Engineer: A tyrosine sits on a strand of our target, just after a loop proline, in a site that also takes in helices. The target is a DUF2288 domain-containing protein from Desulfuromonadia, and the binder is an antibody Fv.

Target sequence: MALREELAASVDEARWEWMRAHLERGGLIVVAADLDLAWAGERVAADDAATVGGWIESGKLAKPSTEQIAAWDAASDKRFRMLIVSPYILVQEME

Starting binder: VH: QVQLVQSGAEVKKPGASVKVSCKAFGYTFTDYDMHWVRQAPGQGLEWVGWIDRHFNEPNYAQKFQGRVTMTRDTSISTAYMELSRLRSDDTAVYYCARFIFQTKTLDIWGQGTMVTVSS VL: DIQMTQSPSSVSASVGDRVTIACRASESIRNVLNWYQQRPGKAPQLLIYAASSLQSGVPSRFSGSGSGTDFTLTINSLQPEDFATYYCQQSFQPPFTFGGGTKLEIK

How does the binder meet that tyrosine?

Analyst: All the structures and binding effects here are computed, not measured. Numbering runs sequentially along each chain rather than by an antibody scheme; H: and L: mark the heavy and light chains, and target residues have no prefix. The tyrosine, Y88, touches H:W50 and H:F101 and hydrogen-bonds to H:D52. Each variant is compared with the parent, meaning the best design so far.

Engineer: What happens with H:Y32→L, H:F101→A and H:K104→L together?

Analyst: In CDR-H3, H:F101 lies against V44, A45, D47, P87 and Y88, and H:K104 against S86, while H:Y32 in CDR-H1 has no stable contact. Predicted binding is greatly reduced, and the variant cannot be placed reliably. Losing the phenyl ring is a plausible cause, but the edits cannot be separated.

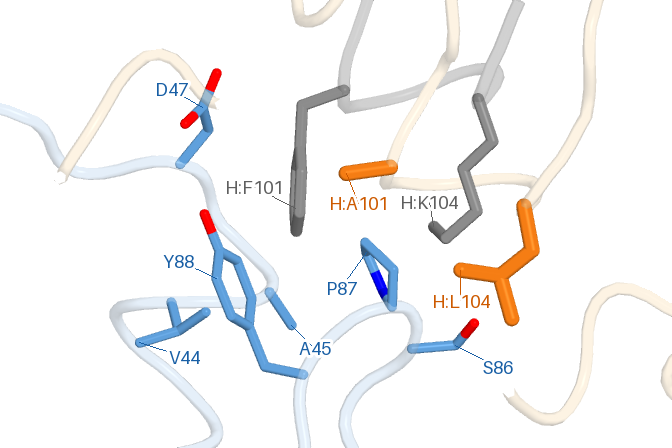
H:F101→A and H:K104→L near V44, S86 and Y88, with old side chains gray, new ones orange and target residues blue. Throughout, dashed lines are the polar contacts of just the one model drawn; some don't hold up in repeat predictions, and the text doesn't count them.

Engineer: And L:P94→L, where the CDR-L3 proline rests on R25?

Analyst: Predicted binding is improved, so this becomes the parent. Leucine keeps R25 and reaches P87, probably covering more nonpolar surface. Elsewhere H:F99 meets P87, H:H54 meets Y88, and L:F92 shifts its packing from S86 to I84.

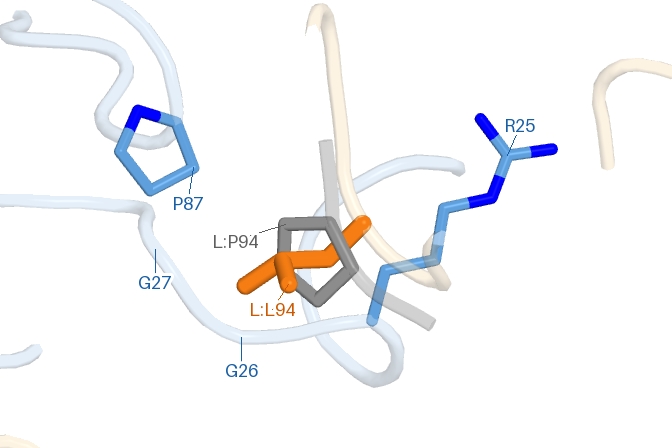
L:P94→L beside R25, G26, G27 and P87.

Engineer: L:F92 now touches I84, with a backbone hydrogen bond to S86. What does L:F92→W do?

Analyst: It leaves predicted binding essentially unchanged, and the parent stays. Tryptophan preserves both interactions and also leans on S86, so the larger ring seems to fit without adding much.

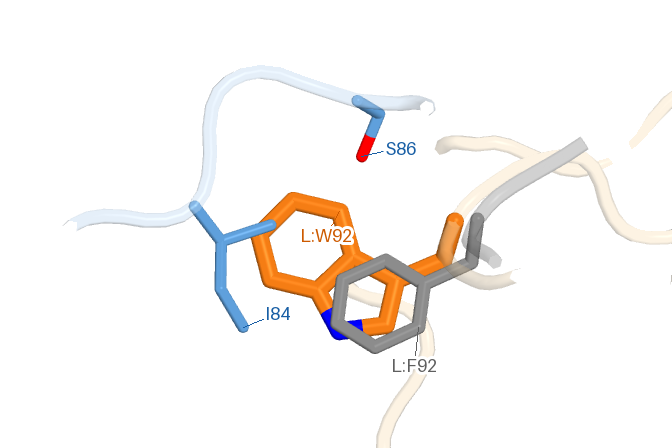
L:F92→W with I84 and S86.

Engineer: In CDR-H2, H:R53 forms a salt bridge with D47. How does H:R53→L fare?

Analyst: Predicted binding is sharply reduced, and no dependable bound structure emerges. Leucine cannot pair with a carboxylate, so the variant probably suffers from losing a partner for D47 with nothing to compensate.

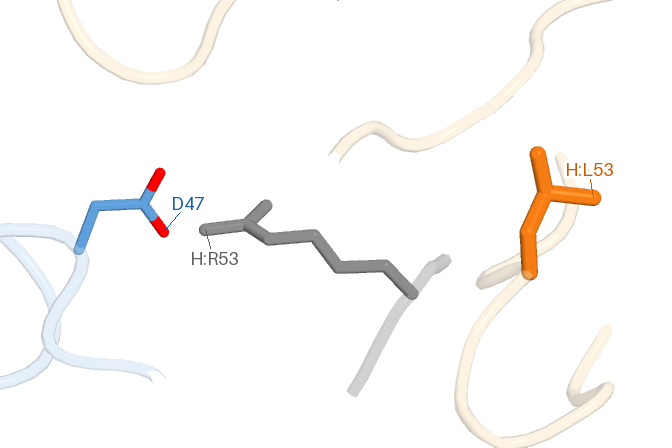
H:R53→L near D47, overlaid on the parent's pose.

Engineer: What about H:F55→L? That ring lies among I29, I56, L61, A62 and K63.

Analyst: Here predicted binding is reduced. Leucine retains only I56, although H:E57 picks up K63. The smaller side chain apparently cannot span this broad, mostly nonpolar patch.

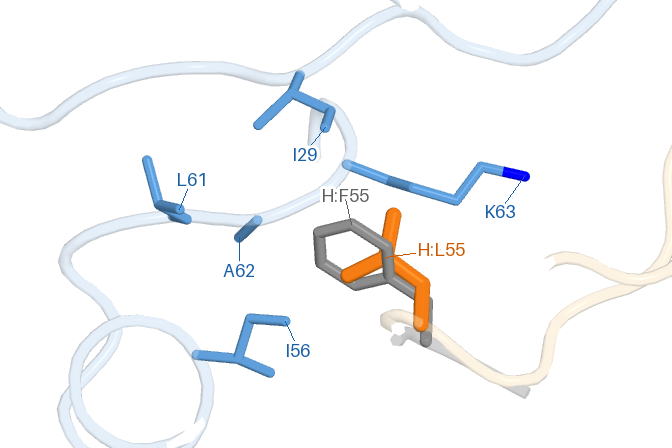
H:F55→L among I29, I56, L61, A62 and K63.

Engineer: H:Q102 only grazes A45, A46 and D47. What comes of H:Q102→I?

Analyst: Predicted binding is about the same, so the edit is not kept. Isoleucine settles against D47, but a hydrocarbon probably has little to offer an acidic residue.

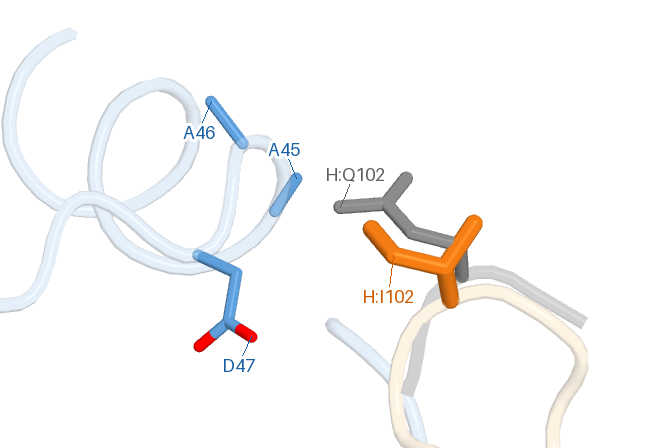
H:Q102→I beside A45, A46 and D47.

Engineer: And H:F99→V, at the CDR-H3 ring that touches P87?

Analyst: That edit reduces predicted binding. Valine makes no lasting contact, probably because it is too short to reach the proline. H:H54 also loses Y88, and H:N59 loses R25.

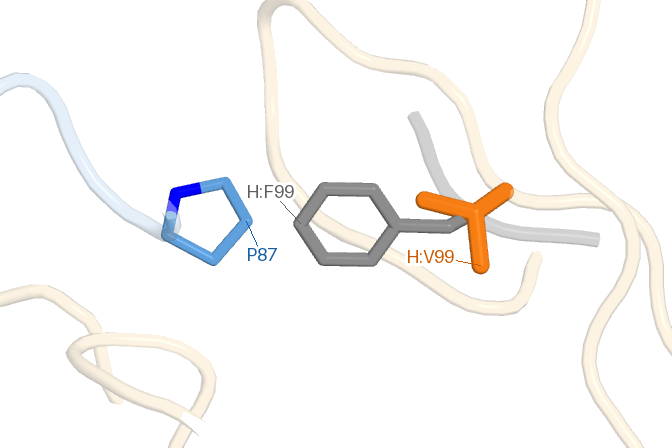
H:F99→V next to P87.

Engineer: Back at the residue that meets I84 and bonds to S86, what does L:F92→L give?

Analyst: Reduced predicted binding. The backbone hydrogen bond survives but the I84 contact goes, suggesting that being hydrophobic is not enough here without a ring's reach.

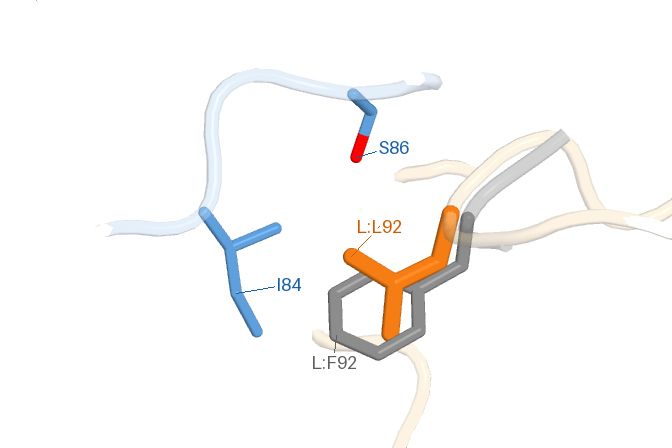
L:F92→L with I84 and S86.

Engineer: How do H:F55→L, H:F101→S and L:L94→F behave together?

Analyst: In the parent, H:F55 covers the patch around I29 and I56, H:F101 touches V44, A45, P87 and Y88, and L:L94 spans R25 and P87. Predicted binding is strongly reduced. H:L55 holds only I56 and K63, H:S101 hydrogen-bonds to D47, and L:F94 lies on G26, G27 and P87. Y88 trades its hydrogen bond from H:D52 to H:D33. H:F55→L is unfavorable alone, and removing another ring probably deepens the loss.

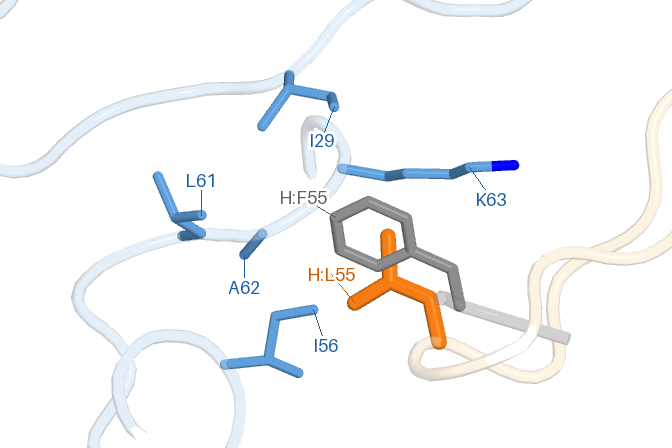
H:F55→L against I29, I56, L61, A62 and K63.

Engineer: What about L:F92→S, again beside I84 and S86?

Analyst: With serine, predicted binding is reduced. Like leucine, it keeps the S86 bond, which needs only the backbone, and gives up I84. That supports the idea that the ring's packing matters.

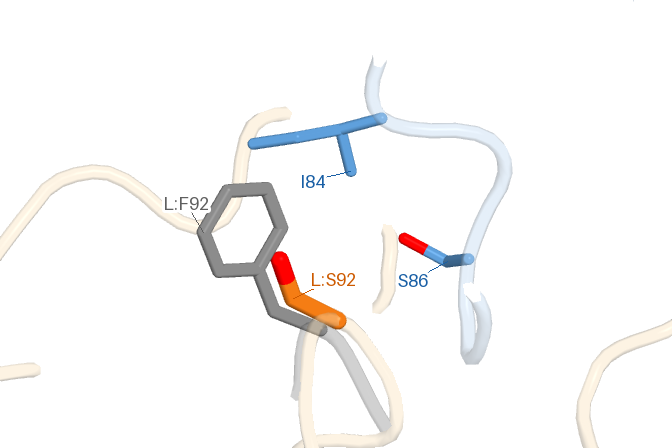
L:F92→S near I84 and S86.

Engineer: Take H:F55→E, L:S91→W and L:F92→L. The old residues respectively cover the I56 patch, skim S86 and P87, and engage I84 and S86.

Analyst: Predicted binding is reduced by a wide margin, with no trustworthy pose to inspect. A charge on a nonpolar patch and crowding by tryptophan could both add to the cost already seen for L:F92→L, but their shares are unknown.

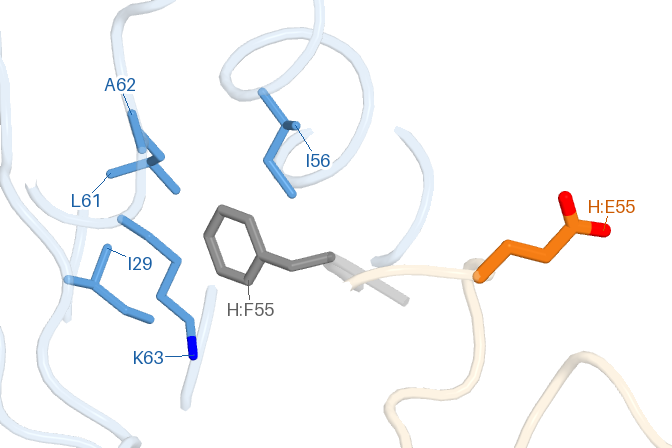
H:F55→E near I29, I56 and K63, overlaid on the parent's pose.

Engineer: H:D52 hydrogen-bonds to Y88. What follows from H:D52→Q?

Analyst: Predicted binding is effectively unchanged, and aspartate stays. Glutamine bonds instead to K63 and the backbone of G26, while H:H54 loses Y88 and H:F55 loses L61. The new bonds may offset those losses.

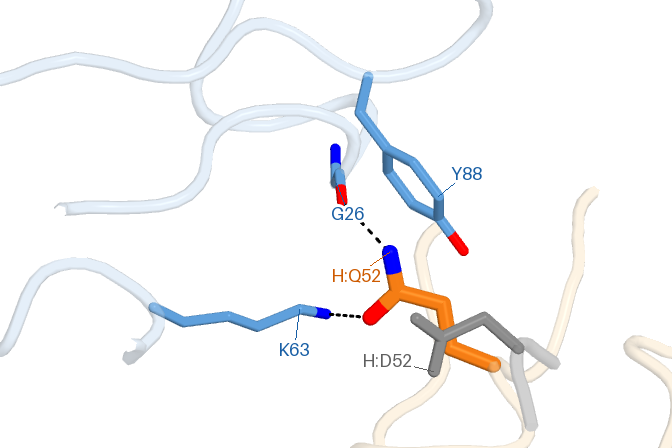
H:D52→Q with G26, K63 and Y88.

Engineer: And H:H54→I, H:E57→Q and H:N59→V, all in CDR-H2?

Analyst: H:H54 touches V52, I56 and Y88, H:E57 brushes K63, and H:N59 meets R25 and G26 while hydrogen-bonding to K63. Predicted binding hardly moves, so the parent stands. H:I54 keeps only Y88, H:V59 only G26, and H:Q57 still brushes K63. H:F55 loses L61 and L:L94 loses R25. The contacts don't explain why so much is tolerated.

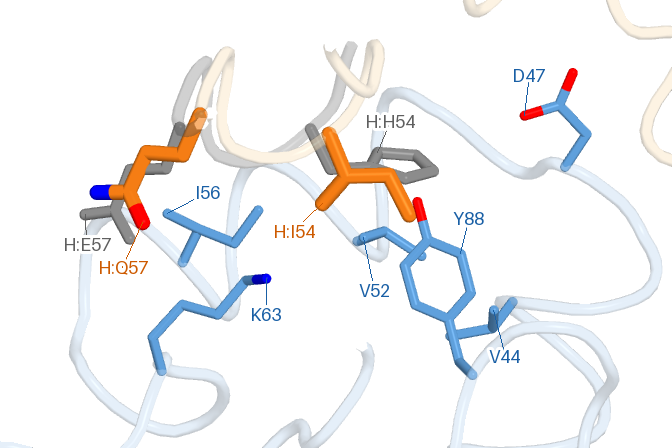
H:H54→I and H:E57→Q near V52, I56, K63 and Y88.

Engineer: H:F101→Y adds a hydroxyl to the ring on V44, A45, P87 and Y88. What is the effect?

Analyst: Predicted binding is reduced. Tyrosine keeps those contacts, adds D47 and hydrogen-bonds to the S86 backbone, while H:H54 loses Y88. Burying the hydroxyl may cost more than its bond returns, though the contacts alone don't show that.

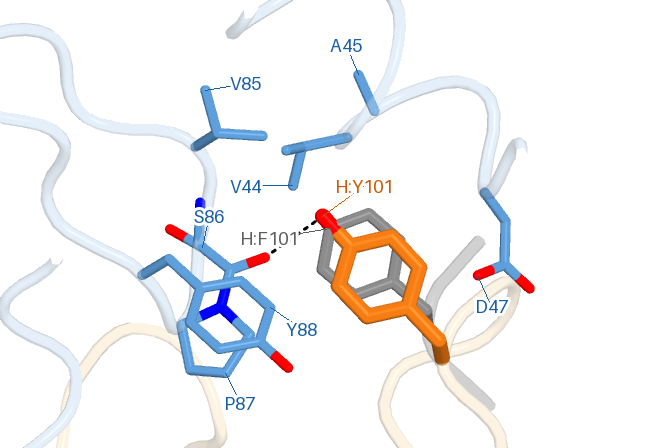
H:F101→Y among V44, D47, S86, P87 and Y88.

Engineer: What of H:H54→F, H:F101→A and L:L94→I? The histidine touches V52, I56 and Y88, the phenylalanine lies between V44 and P87, and the leucine meets R25 and P87.

Analyst: The combination reduces predicted binding. H:F54 adds V44 and H:A101 is left with A45 and a backbone bond to D47, while L:I94 keeps leucine's partners. Among other shifts, Y88 bonds to H:D33 instead of H:D52, and L:F92 loses I84. The missing H:F101 ring is my main suspect, though no variant isolates its removal.

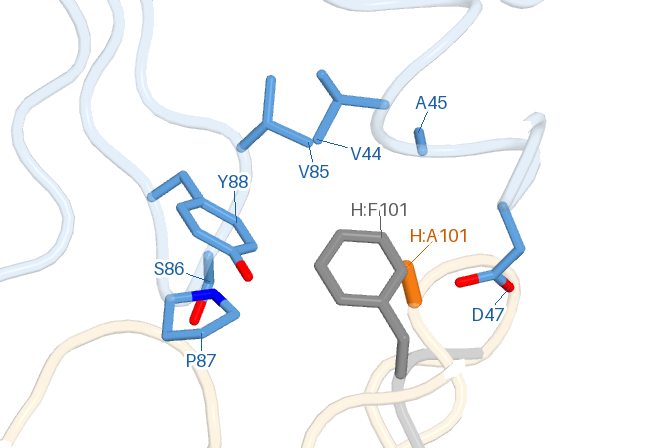
H:F101→A with V44, A45, D47, P87 and Y88.

Engineer: Returning to the CDR-H3 glutamine at the edge of A45, A46 and D47, what does H:Q102→M bring?

Analyst: Predicted binding is practically unchanged, so the parent keeps its glutamine. Methionine lies against D47. Elsewhere H:W50 reaches G26 and H:D52 forms a salt bridge with K63, while H:H54 loses Y88. As with isoleucine, a nonpolar side chain seems to gain little beside this acidic residue.

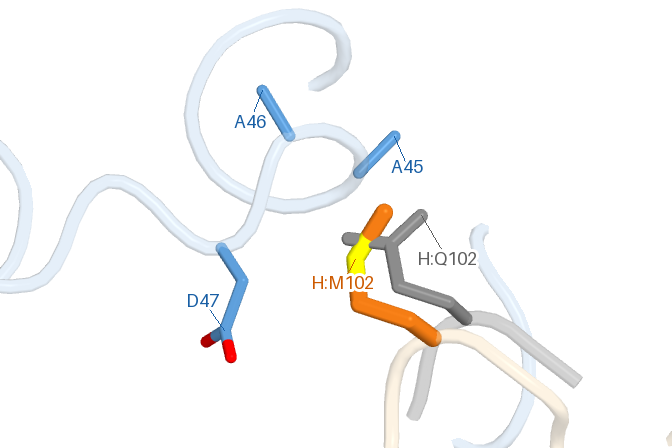
H:Q102→M beside A45, A46 and D47.

Engineer: In CDR-H1, H:D33 makes only glancing contact with Y88. How does H:D33→P do?

Analyst: It improves predicted binding and gives a new parent. Proline has no persistent target contact itself, but H:R53 and H:H54 now pack against D47, and H:H54 hydrogen-bonds to it. H:H54 releases I56, and H:N59 and L:L94 release R25. The benefit is probably indirect, through a stiffer loop or the removal of a negative charge near the interface.

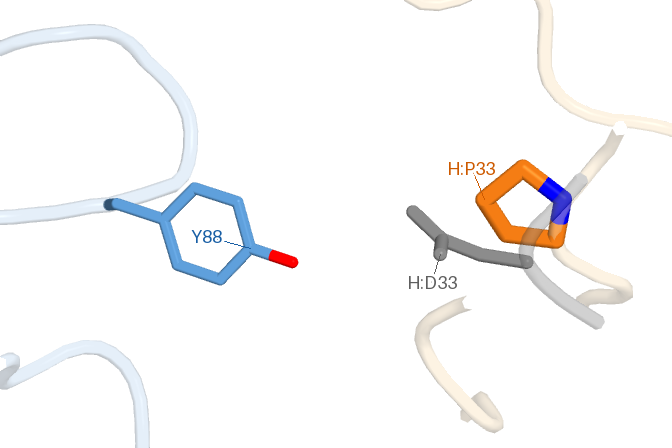
H:D33→P near Y88.

Engineer: What happens with H:R53→P, H:Q102→R and L:Q93→L?

Analyst: H:R53 rests on D47 and forms the salt bridge, H:Q102 skims A46 and D47, and L:Q93 scarcely reaches H22, R25 and P87. Predicted binding is improved, and all three edits are kept. H:P53 has no stable contact, but the backbone of H:R102 hydrogen-bonds to D47 and to the backbone of A45. L:L93 nestles against H22, I84 and I89. H:D31 gains A49 and H:Y32 gains D47, while H:H54 trades D47 for I56 and H:W50 leaves Y88. The new packing and backbone bonds may outweigh the lost salt bridge, but no single edit can take the credit.

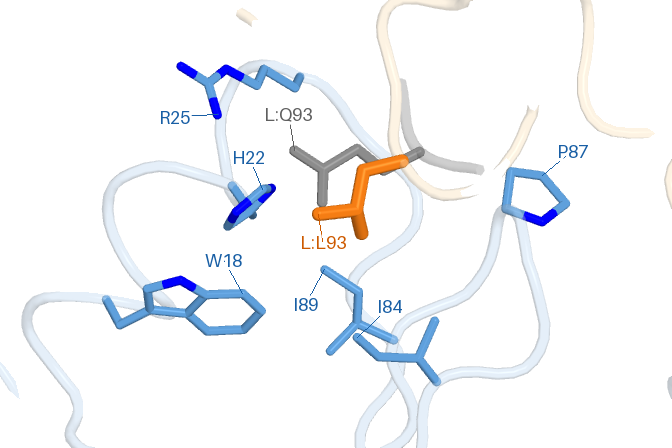
L:Q93→L among W18, H22, I84 and I89.

Engineer: Which design is best overall?

Analyst: That variant, which carries H:D33→P, H:R53→P, H:Q102→R, L:Q93→L and L:P94→L. Its predicted binding is greatly improved over the start, and its interface is modelled with confidence.

Final binder: VH: QVQLVQSGAEVKKPGASVKVSCKAFGYTFTDYPMHWVRQAPGQGLEWVGWIDPHFNEPNYAQKFQGRVTMTRDTSISTAYMELSRLRSDDTAVYYCARFIFRTKTLDIWGQGTMVTVSS VL: DIQMTQSPSSVSASVGDRVTIACRASESIRNVLNWYQQRPGKAPQLLIYAASSLQSGVPSRFSGSGSGTDFTLTINSLQPEDFATYYCQQSFLLPFTFGGGTKLEIK

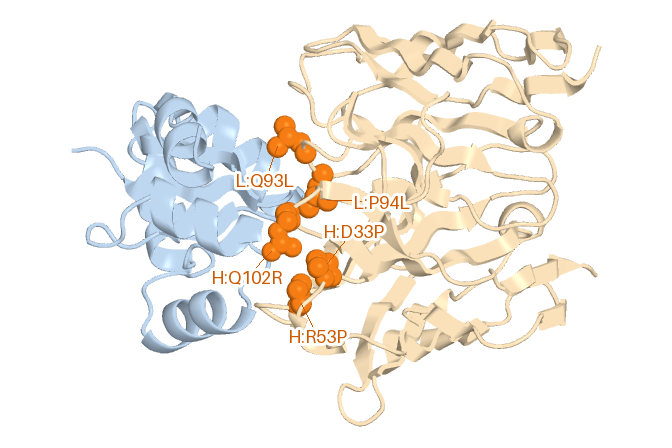
The whole final complex, with the target pale blue, the binder pale orange and side chains that differ from the start as orange spheres.

Engineer: So what does this target want from a binder?

Analyst: The predictions favor aromatic rings on its nonpolar patches: H:F55 over I29 and I56, H:F101 between V44, P87 and Y88, H:F99 on P87, and phenylalanine or tryptophan at L:92 against I84. They also favor leucine at L:94 to reach P87, and proline at H:33. Leucine at L:93, facing H22, I84 and I89, is favored in combination with H:P53 and H:R102. D47 appears to want a polar partner, whether a salt bridge or backbone hydrogen bonds from CDR-H3.

They argue against shrinking those rings, adding a hydroxyl to H:F101, or removing H:R53 with nothing to compensate. H:52, H:54, H:57, H:59 and H:102 tolerate the particular swaps that leave predicted binding unchanged, but an extra contact there is no guarantee of a gain.